# Binder design review: a C2 domain-containing protein from rosids

The target is a C2 domain-containing protein from rosids, possibly just one domain of it.

Target sequence: MASRYELQVRVASARRLKNVNWRHGPNRPYAVVWVDPNNKCSTRVDEDGDTQANWDQTLIIPLPPEPLQDLTLFIDVVHAASEHEDTNPFIGSARLSLLDVGIGECATHAFTLKRSSGRPQGKVEVSATVREPAYRTQGGYCTPPYGVPPPQQPQTASNGEEVLFKLI

Starting minibinder sequence: PKFRVFEENGEYYLEVIINGKPKYIRLKESSTGFSPEEYLDFAESLGNGQTIPLDVDENASDEEILQAFIKIMREYLKQ

Nothing here is measured in a lab: the structures and the effect of every swap are computed predictions.

## The two helices and the target's loops

Design 1, E37H/S45Q/L46W/L77T, is predicted to underperform the starting template by a wide margin. In the template's first helix, E37 hydrogen-bonds to the backbone of target R119, S45 pairs backbone to backbone with target N88, and L46 rests on target R23. L77, in the second helix, only grazes the target. The variant has no reliable placement. Extra bulk at 45 and 46 may crowd the interface, but no swap can be singled out.

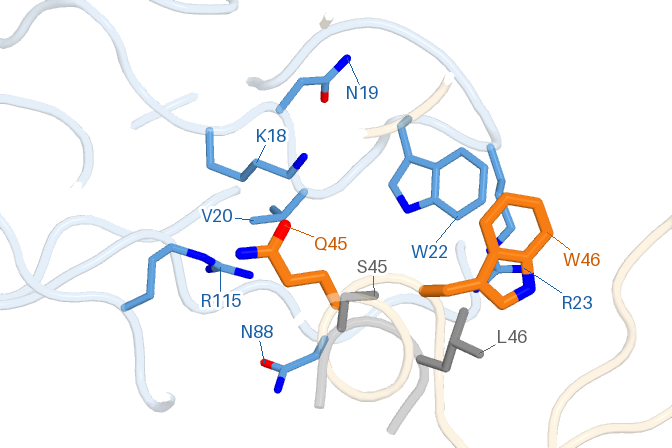
S45Q/L46W overlaid on the template's pose near target V20, W22, R23 and N88, with old side chains gray, new ones orange and target residues blue. Each close-up shows one of several predicted models, with close polar atoms joined by dashes; the discussion ignores those that don't recur across predictions.

The prediction for design 2, E38D/S45H/I65M, is improved binding to the target. Binder D38 forms a salt bridge with target R119, where E38 only packed. H45 keeps a backbone hydrogen bond to target N88, lies against V20 and N88, and hydrogen-bonds to W22, a mixed setting that plausibly suits a polar ring. Position 65, in the second helix, makes no lasting contact either way.

Elsewhere, binder E44, E75 and Q79 gain packing on target S117, W22 and K18 respectively, while binder D41 loses its hydrogen bond to S117 and F42 eases off W22. The swaps share the credit, and all three enter the template.

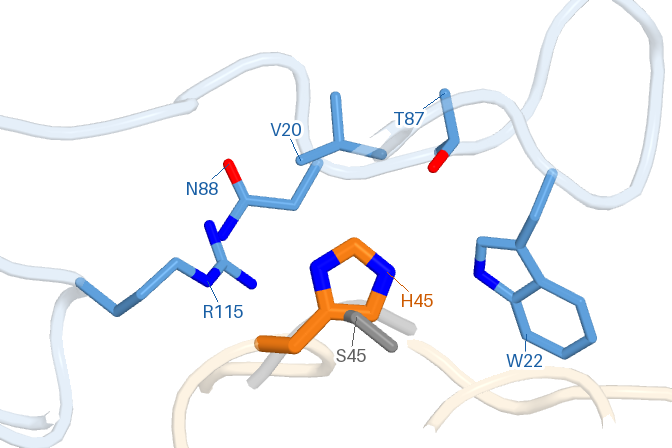
S45H among target V20, W22, T87, N88 and R115.

For design 3, E37G/E44Y/Y76H/Q79W, predicted binding is far lower. In the template, E37 forms a salt bridge with target R119, E44 lies on target S116 and S117, Y76 hydrogen-bonds to target R115, and terminal Q79 nestles against target K18, N19 and W22. Glycine removes a charge and may loosen the helix, while histidine lacks tyrosine's reach. No dependable complex emerges to show which loss matters.

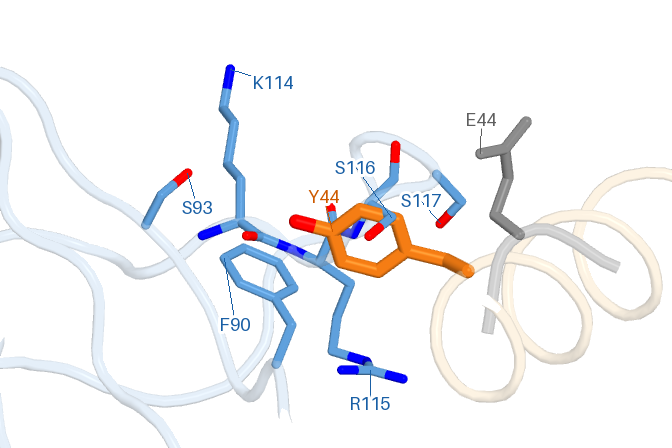
E44Y overlaid on the template's pose beside target R115, S116 and S117.

With H45M/I72Y/L77Q, design 4, the modelled association with the target seems to deteriorate sharply. Methionine cannot reproduce the hydrogen bond from binder H45 to target W22. On the second helix, tyrosine puts a large ring where I72 meets that same tryptophan, and glutamine makes the peripheral position 77 polar. Disturbance around W22 is a reasonable guess, though the variant's position is unresolved.

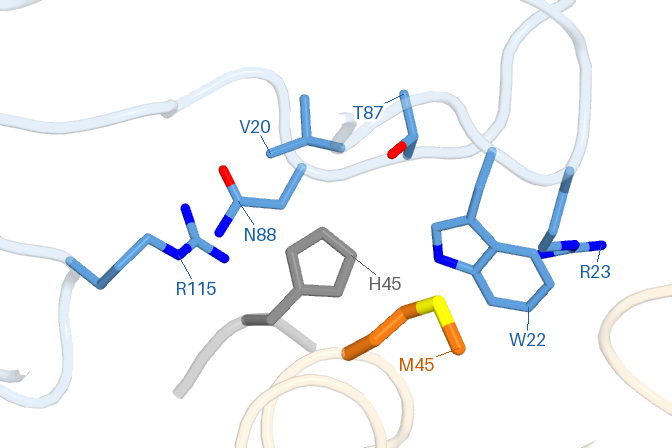
H45M with target V20, W22, R23 and N88.

Against the template, design 5, E37G/P53E/E75N/Q79E, loses heavily on predicted affinity. It gives up the salt bridge from binder E37 to target R119 and alters E75 and Q79, which both touch target W22. Binder P53 only brushes target R23, but its rigidity may help shape its loop. With no trustworthy bound arrangement, these effects cannot be separated.

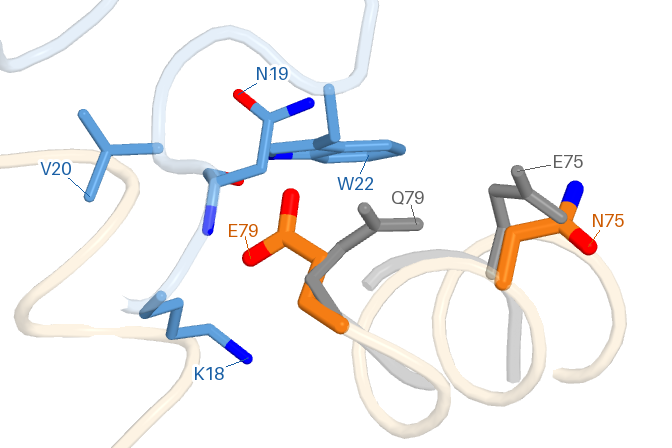
Q79E/E75N overlaid on the template's pose near target K18, N19, V20 and W22.

## Around target W22 and R115

Design 6, E37Y/F42I/I72Q/Y76W, is expected to fall far short of the template. Binder E37 again loses its charge, and F42, in slight contact with target W22, loses its ring. Glutamine makes the I72 contact with W22 polar, while tryptophan lacks the hydroxyl that binder Y76 offers target R115. Any of these could explain why the binder finds no convincing placement.

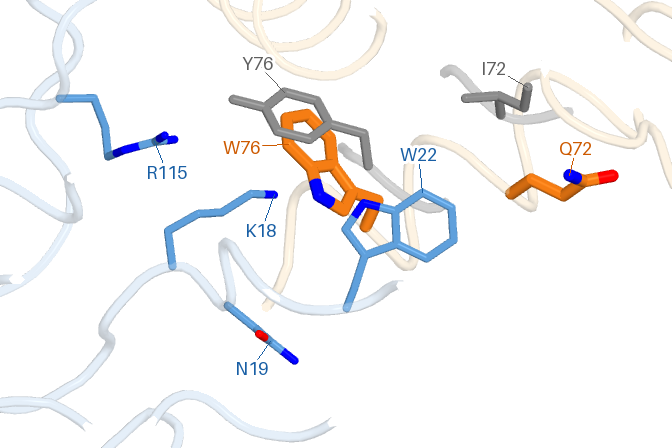
Y76W/I72Q with target K18, N19, W22 and R115.

The computed result for design 7, I72V alone, is severely impaired binding. Binder I72 sits against target W22, and valine keeps its branched, hydrophobic character with one carbon fewer. Even so, the complex is no longer well defined. This template may depend on that small reach, but the contact alone does not explain so large an effect.

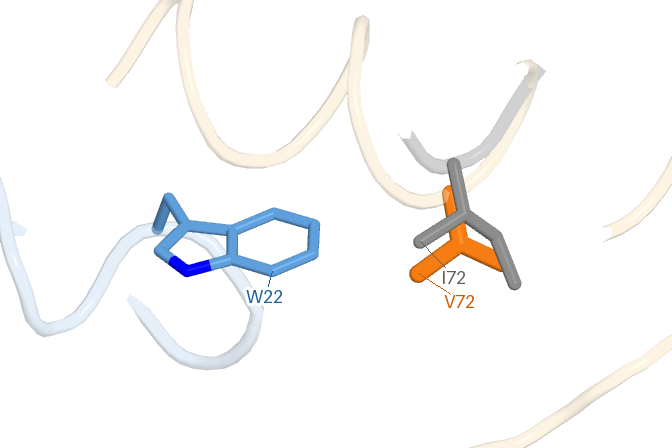
I72V overlaid on the template's pose next to target W22.

For design 8, Y76F, expected binding is much lower. Binder Y76 lays its ring against target K18 and W22, bonds to K18 through its backbone, and hydrogen-bonds to target R115. Phenylalanine removes only the hydroxyl, yet the binder cannot be placed with confidence. The likely inference is that the bond to R115 matters and an aromatic ring is not enough.

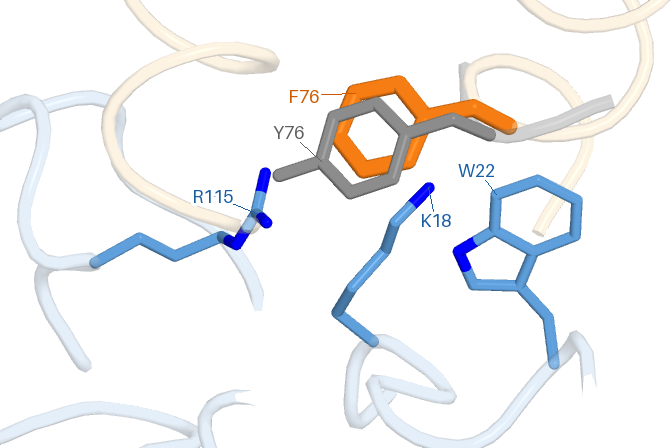
Y76F with target K18, W22 and R115.

With F42L/H45Y/I72E/L77A, design 9, the predicted association seems to weaken greatly. Binder F42, H45 and I72 all border target W22. Tyrosine may be too long to bond as H45 does, and glutamate brings charge to a hydrophobic contact. Trimming F42 and L77, which hardly reach the target, could affect the binder's own packing. No reliable complex is available to check these ideas.

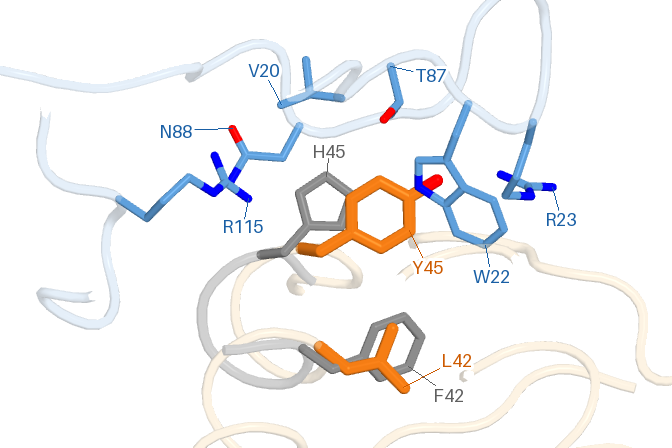
H45Y/F42L overlaid on the template's pose near target V20, W22, R23 and N88.

## The first helix along target S116 to R119

Against the template, design 10, D41E, loses by a large margin on computed affinity. Binder D41 forms a salt bridge with target R119. Glutamate keeps the charge but carries it one carbon farther out, and the binder no longer settles in a clear position. This suggests that the exact placement of the carboxylate matters.

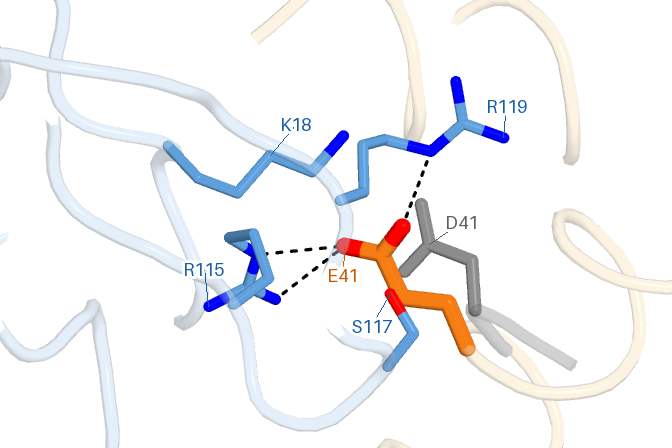
D41E with target K18, R115, S117 and R119.

Design 11, E44T, is predicted to perform far below the template. Binder E44 lies along target S116 and S117, whereas the variant has no dependable fit. Threonine is shorter, and its branching near the backbone suits helices poorly, so either lost reach or a less stable helix could be responsible. Design 2 remains the template.

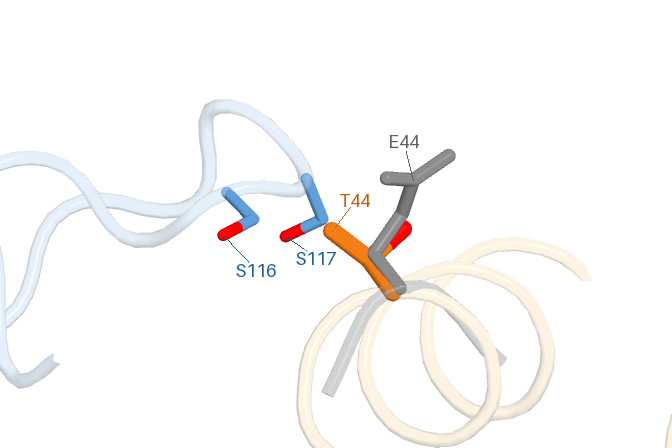
E44T overlaid on the template's pose beside target S116 and S117.

## The binder's loops and neighbouring helix positions

The prediction for design 12, N48P, is improved binding. Binder position 48 lies in the loop after the first helix, and neither residue there keeps contact with the target, so contacts do not explain the gain. Proline restricts the backbone and may hold the loop in a useful shape. P48 joins the template.

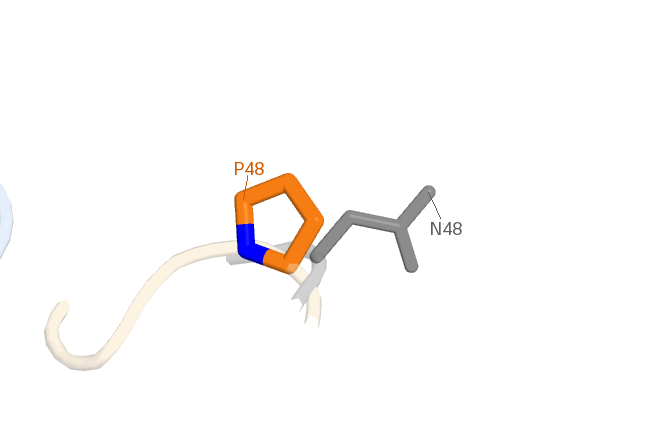
N48P, with no target residue close enough to draw.

For design 13, D41L/I52V/E75R, modelled binding is far lower. In the new template, D41 forms salt bridges with target R115 and R119, which leucine cannot do. Valine shortens the loop residue resting on target R23, and arginine reverses the charge of binder E75 beside target W22. The variant's placement is uncertain, but removing acids opposite so basic a surface is a plausible cost.

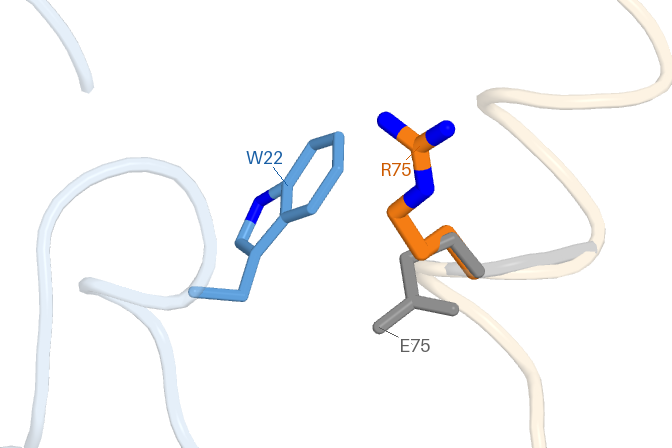
E75R overlaid on the template's pose next to target W22.

With S31E/Q50H/I72V/Q79N, design 14, the predicted association seems to improve. The binder shifts, and its loop residue H50 hydrogen-bonds to target D86, which Q50 only skimmed. Binder N79 trades Q79's contacts with target K18, N19, W22 and Q121 for a backbone hydrogen bond to K18 and packing on T51. Loop position 31 has no lasting contact before or after.

Binder V72 still touches target W22, and binder F42 packs there again. I72V, so costly alone in design 7, is thus tolerated here, perhaps because of the shift or the other swaps now present. That does not show that valine itself helps. All four swaps are carried forward.

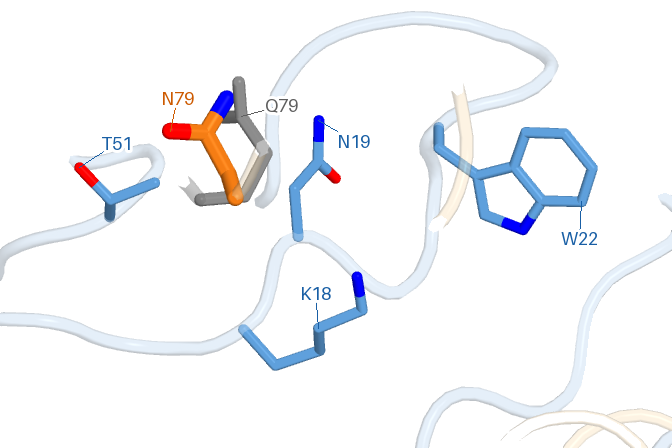
Q79N with target K18, N19, W22 and T51.

Against this template, design 15, A43P, loses heavily on predicted affinity. Neither residue at binder position 43 holds a target contact, but proline tends to distort a helix, and this one carries much of the interface. The binder moves: D38 and D41 lose their salt bridges to target R119, and L40 leaves target S117. New contacts from binder D41 to target R115 and the S117 backbone apparently fail to compensate.

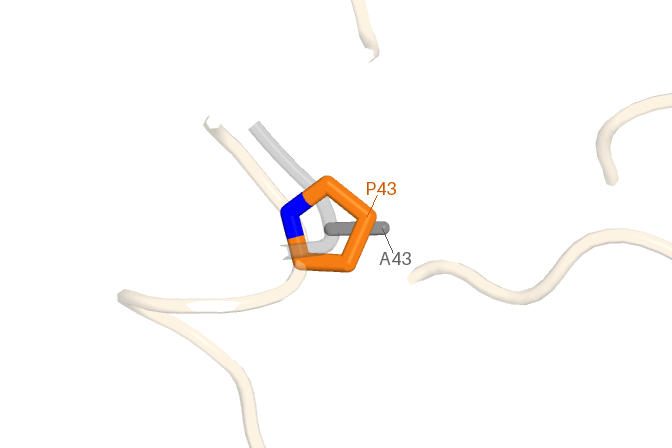
A43P, with the old binder laid onto the new pose and no target residue close enough to draw.

Design 16, D41L/A43S/G49A/P53Y, is expected to underperform the template greatly. Leucine again removes the binder's D41 salt bridges to target R115 and R119, and no credible complex results. Binder A43, G49 and P53 have little or no target contact, though replacing them could change helix stability or loop shape. Losing D41 is the natural suspect, given designs 10 and 13, but it is not isolated here.

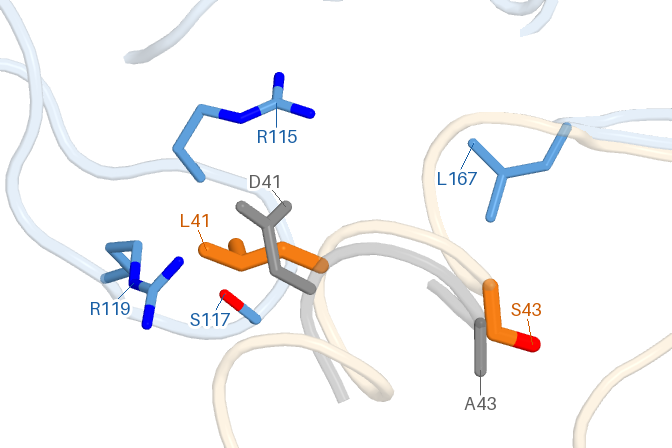
D41L/A43S overlaid on the template's pose near target R115, S117, R119 and L167.

The computed result for design 17, E44D/H45D/G47I/P48D, is strongly impaired binding. In a shifted complex, binder D44 touches target S116 and makes a backbone hydrogen bond to N88. Binder I47 gains packing on target D86 and T87, while D48 stays clear.

Binder D45 keeps contact with target V20, makes backbone bonds to T87 and N88, and forms a salt bridge with R115, but the histidine's bond to W22 is gone. Binder D41 also loses its bridge to R115, and H50 its bond to D86. The new contacts appear to displace more useful ones.

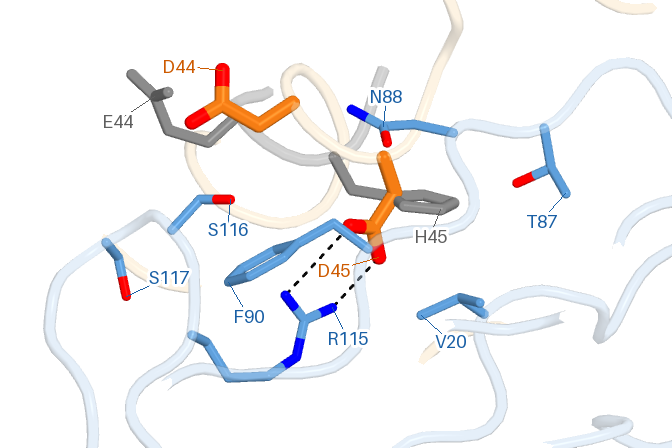
H45D/E44D with target V20, T87, N88, R115 and S116.

For design 18, E37N/P48K/I52F/Y76A, predicted binding is much lower. Binder A76 retains the backbone bond to target K18 and contact with W22, but loses the packing on K18 and the hydrogen bond to R115. Binder F52 only grazes target R23, where I52 lay against both W22 and R23. N37 gives up a faint contact with target R119, and K48 merely brushes target D86.

As the binder shifts, its L40 leaves target S117 and its H45 loses the bonds to target W22 and N88. The result fits the importance of Y76 seen in design 8, though the other swaps may contribute.

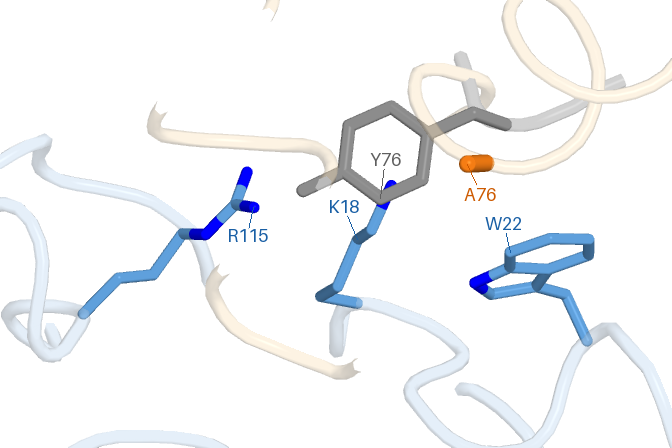
Y76A with target K18, W22 and R115.

## The interface as a whole

The best design overall is design 14, which carries S31E/E38D/S45H/N48P/Q50H/I65M/I72V/Q79N relative to the start. It is predicted to bind far better than the starting minibinder, and its interface is modelled with confidence.

Final sequence: PKFRVFEENGEYYLEVIINGKPKYIRLKESETGFSPEDYLDFAEHLGPGHTIPLDVDENASDEEMLQAFIKVMREYLKN

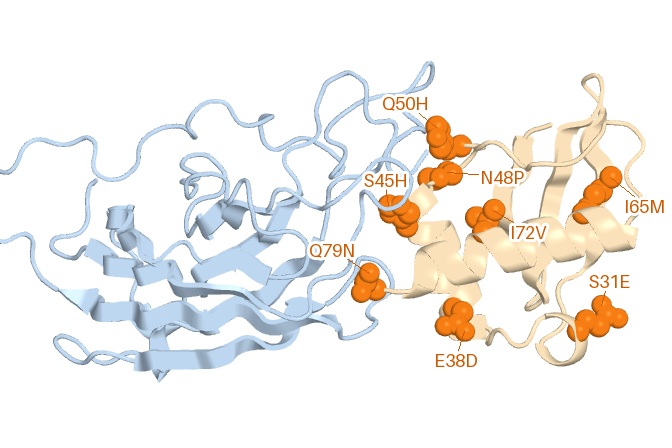
The whole final complex, with the target pale blue, the binder pale orange and side chains that differ from the start as orange spheres.

The predictions favor an unbroken first helix that presents short acids to target R115 and R119. Binder D41 bridges both arginines, and even glutamate is a poor substitute. D38 adds a bridge to R119, although its benefit is never tested alone. Binder L40 and E44 lie against target S117, and both designs that shorten E44 fare badly, as does the one that makes it aromatic.

Around target W22, the predictions favor hydrophobic packing edged by rings that can hydrogen-bond. Binder F42, I52 and V72 supply the packing, with E75 alongside. H45 links target V20, W22 and N88, while Y76 spans target K18, W22 and R115 and appears to need its hydroxyl. Position 72 suits a branched aliphatic residue, with valine acceptable in one setting and costly in another. In the binder's loops, N48P is the only swap tried alone and predicted to help, while H50 and N79 make hydrogen bonds as part of a favorable group.

The predictions argue against proline within the first helix, replacing D41 or Y76, and trading H45 for an acid that may compete for target R115. They also favor checking even conservative swaps in the exact template that will carry them.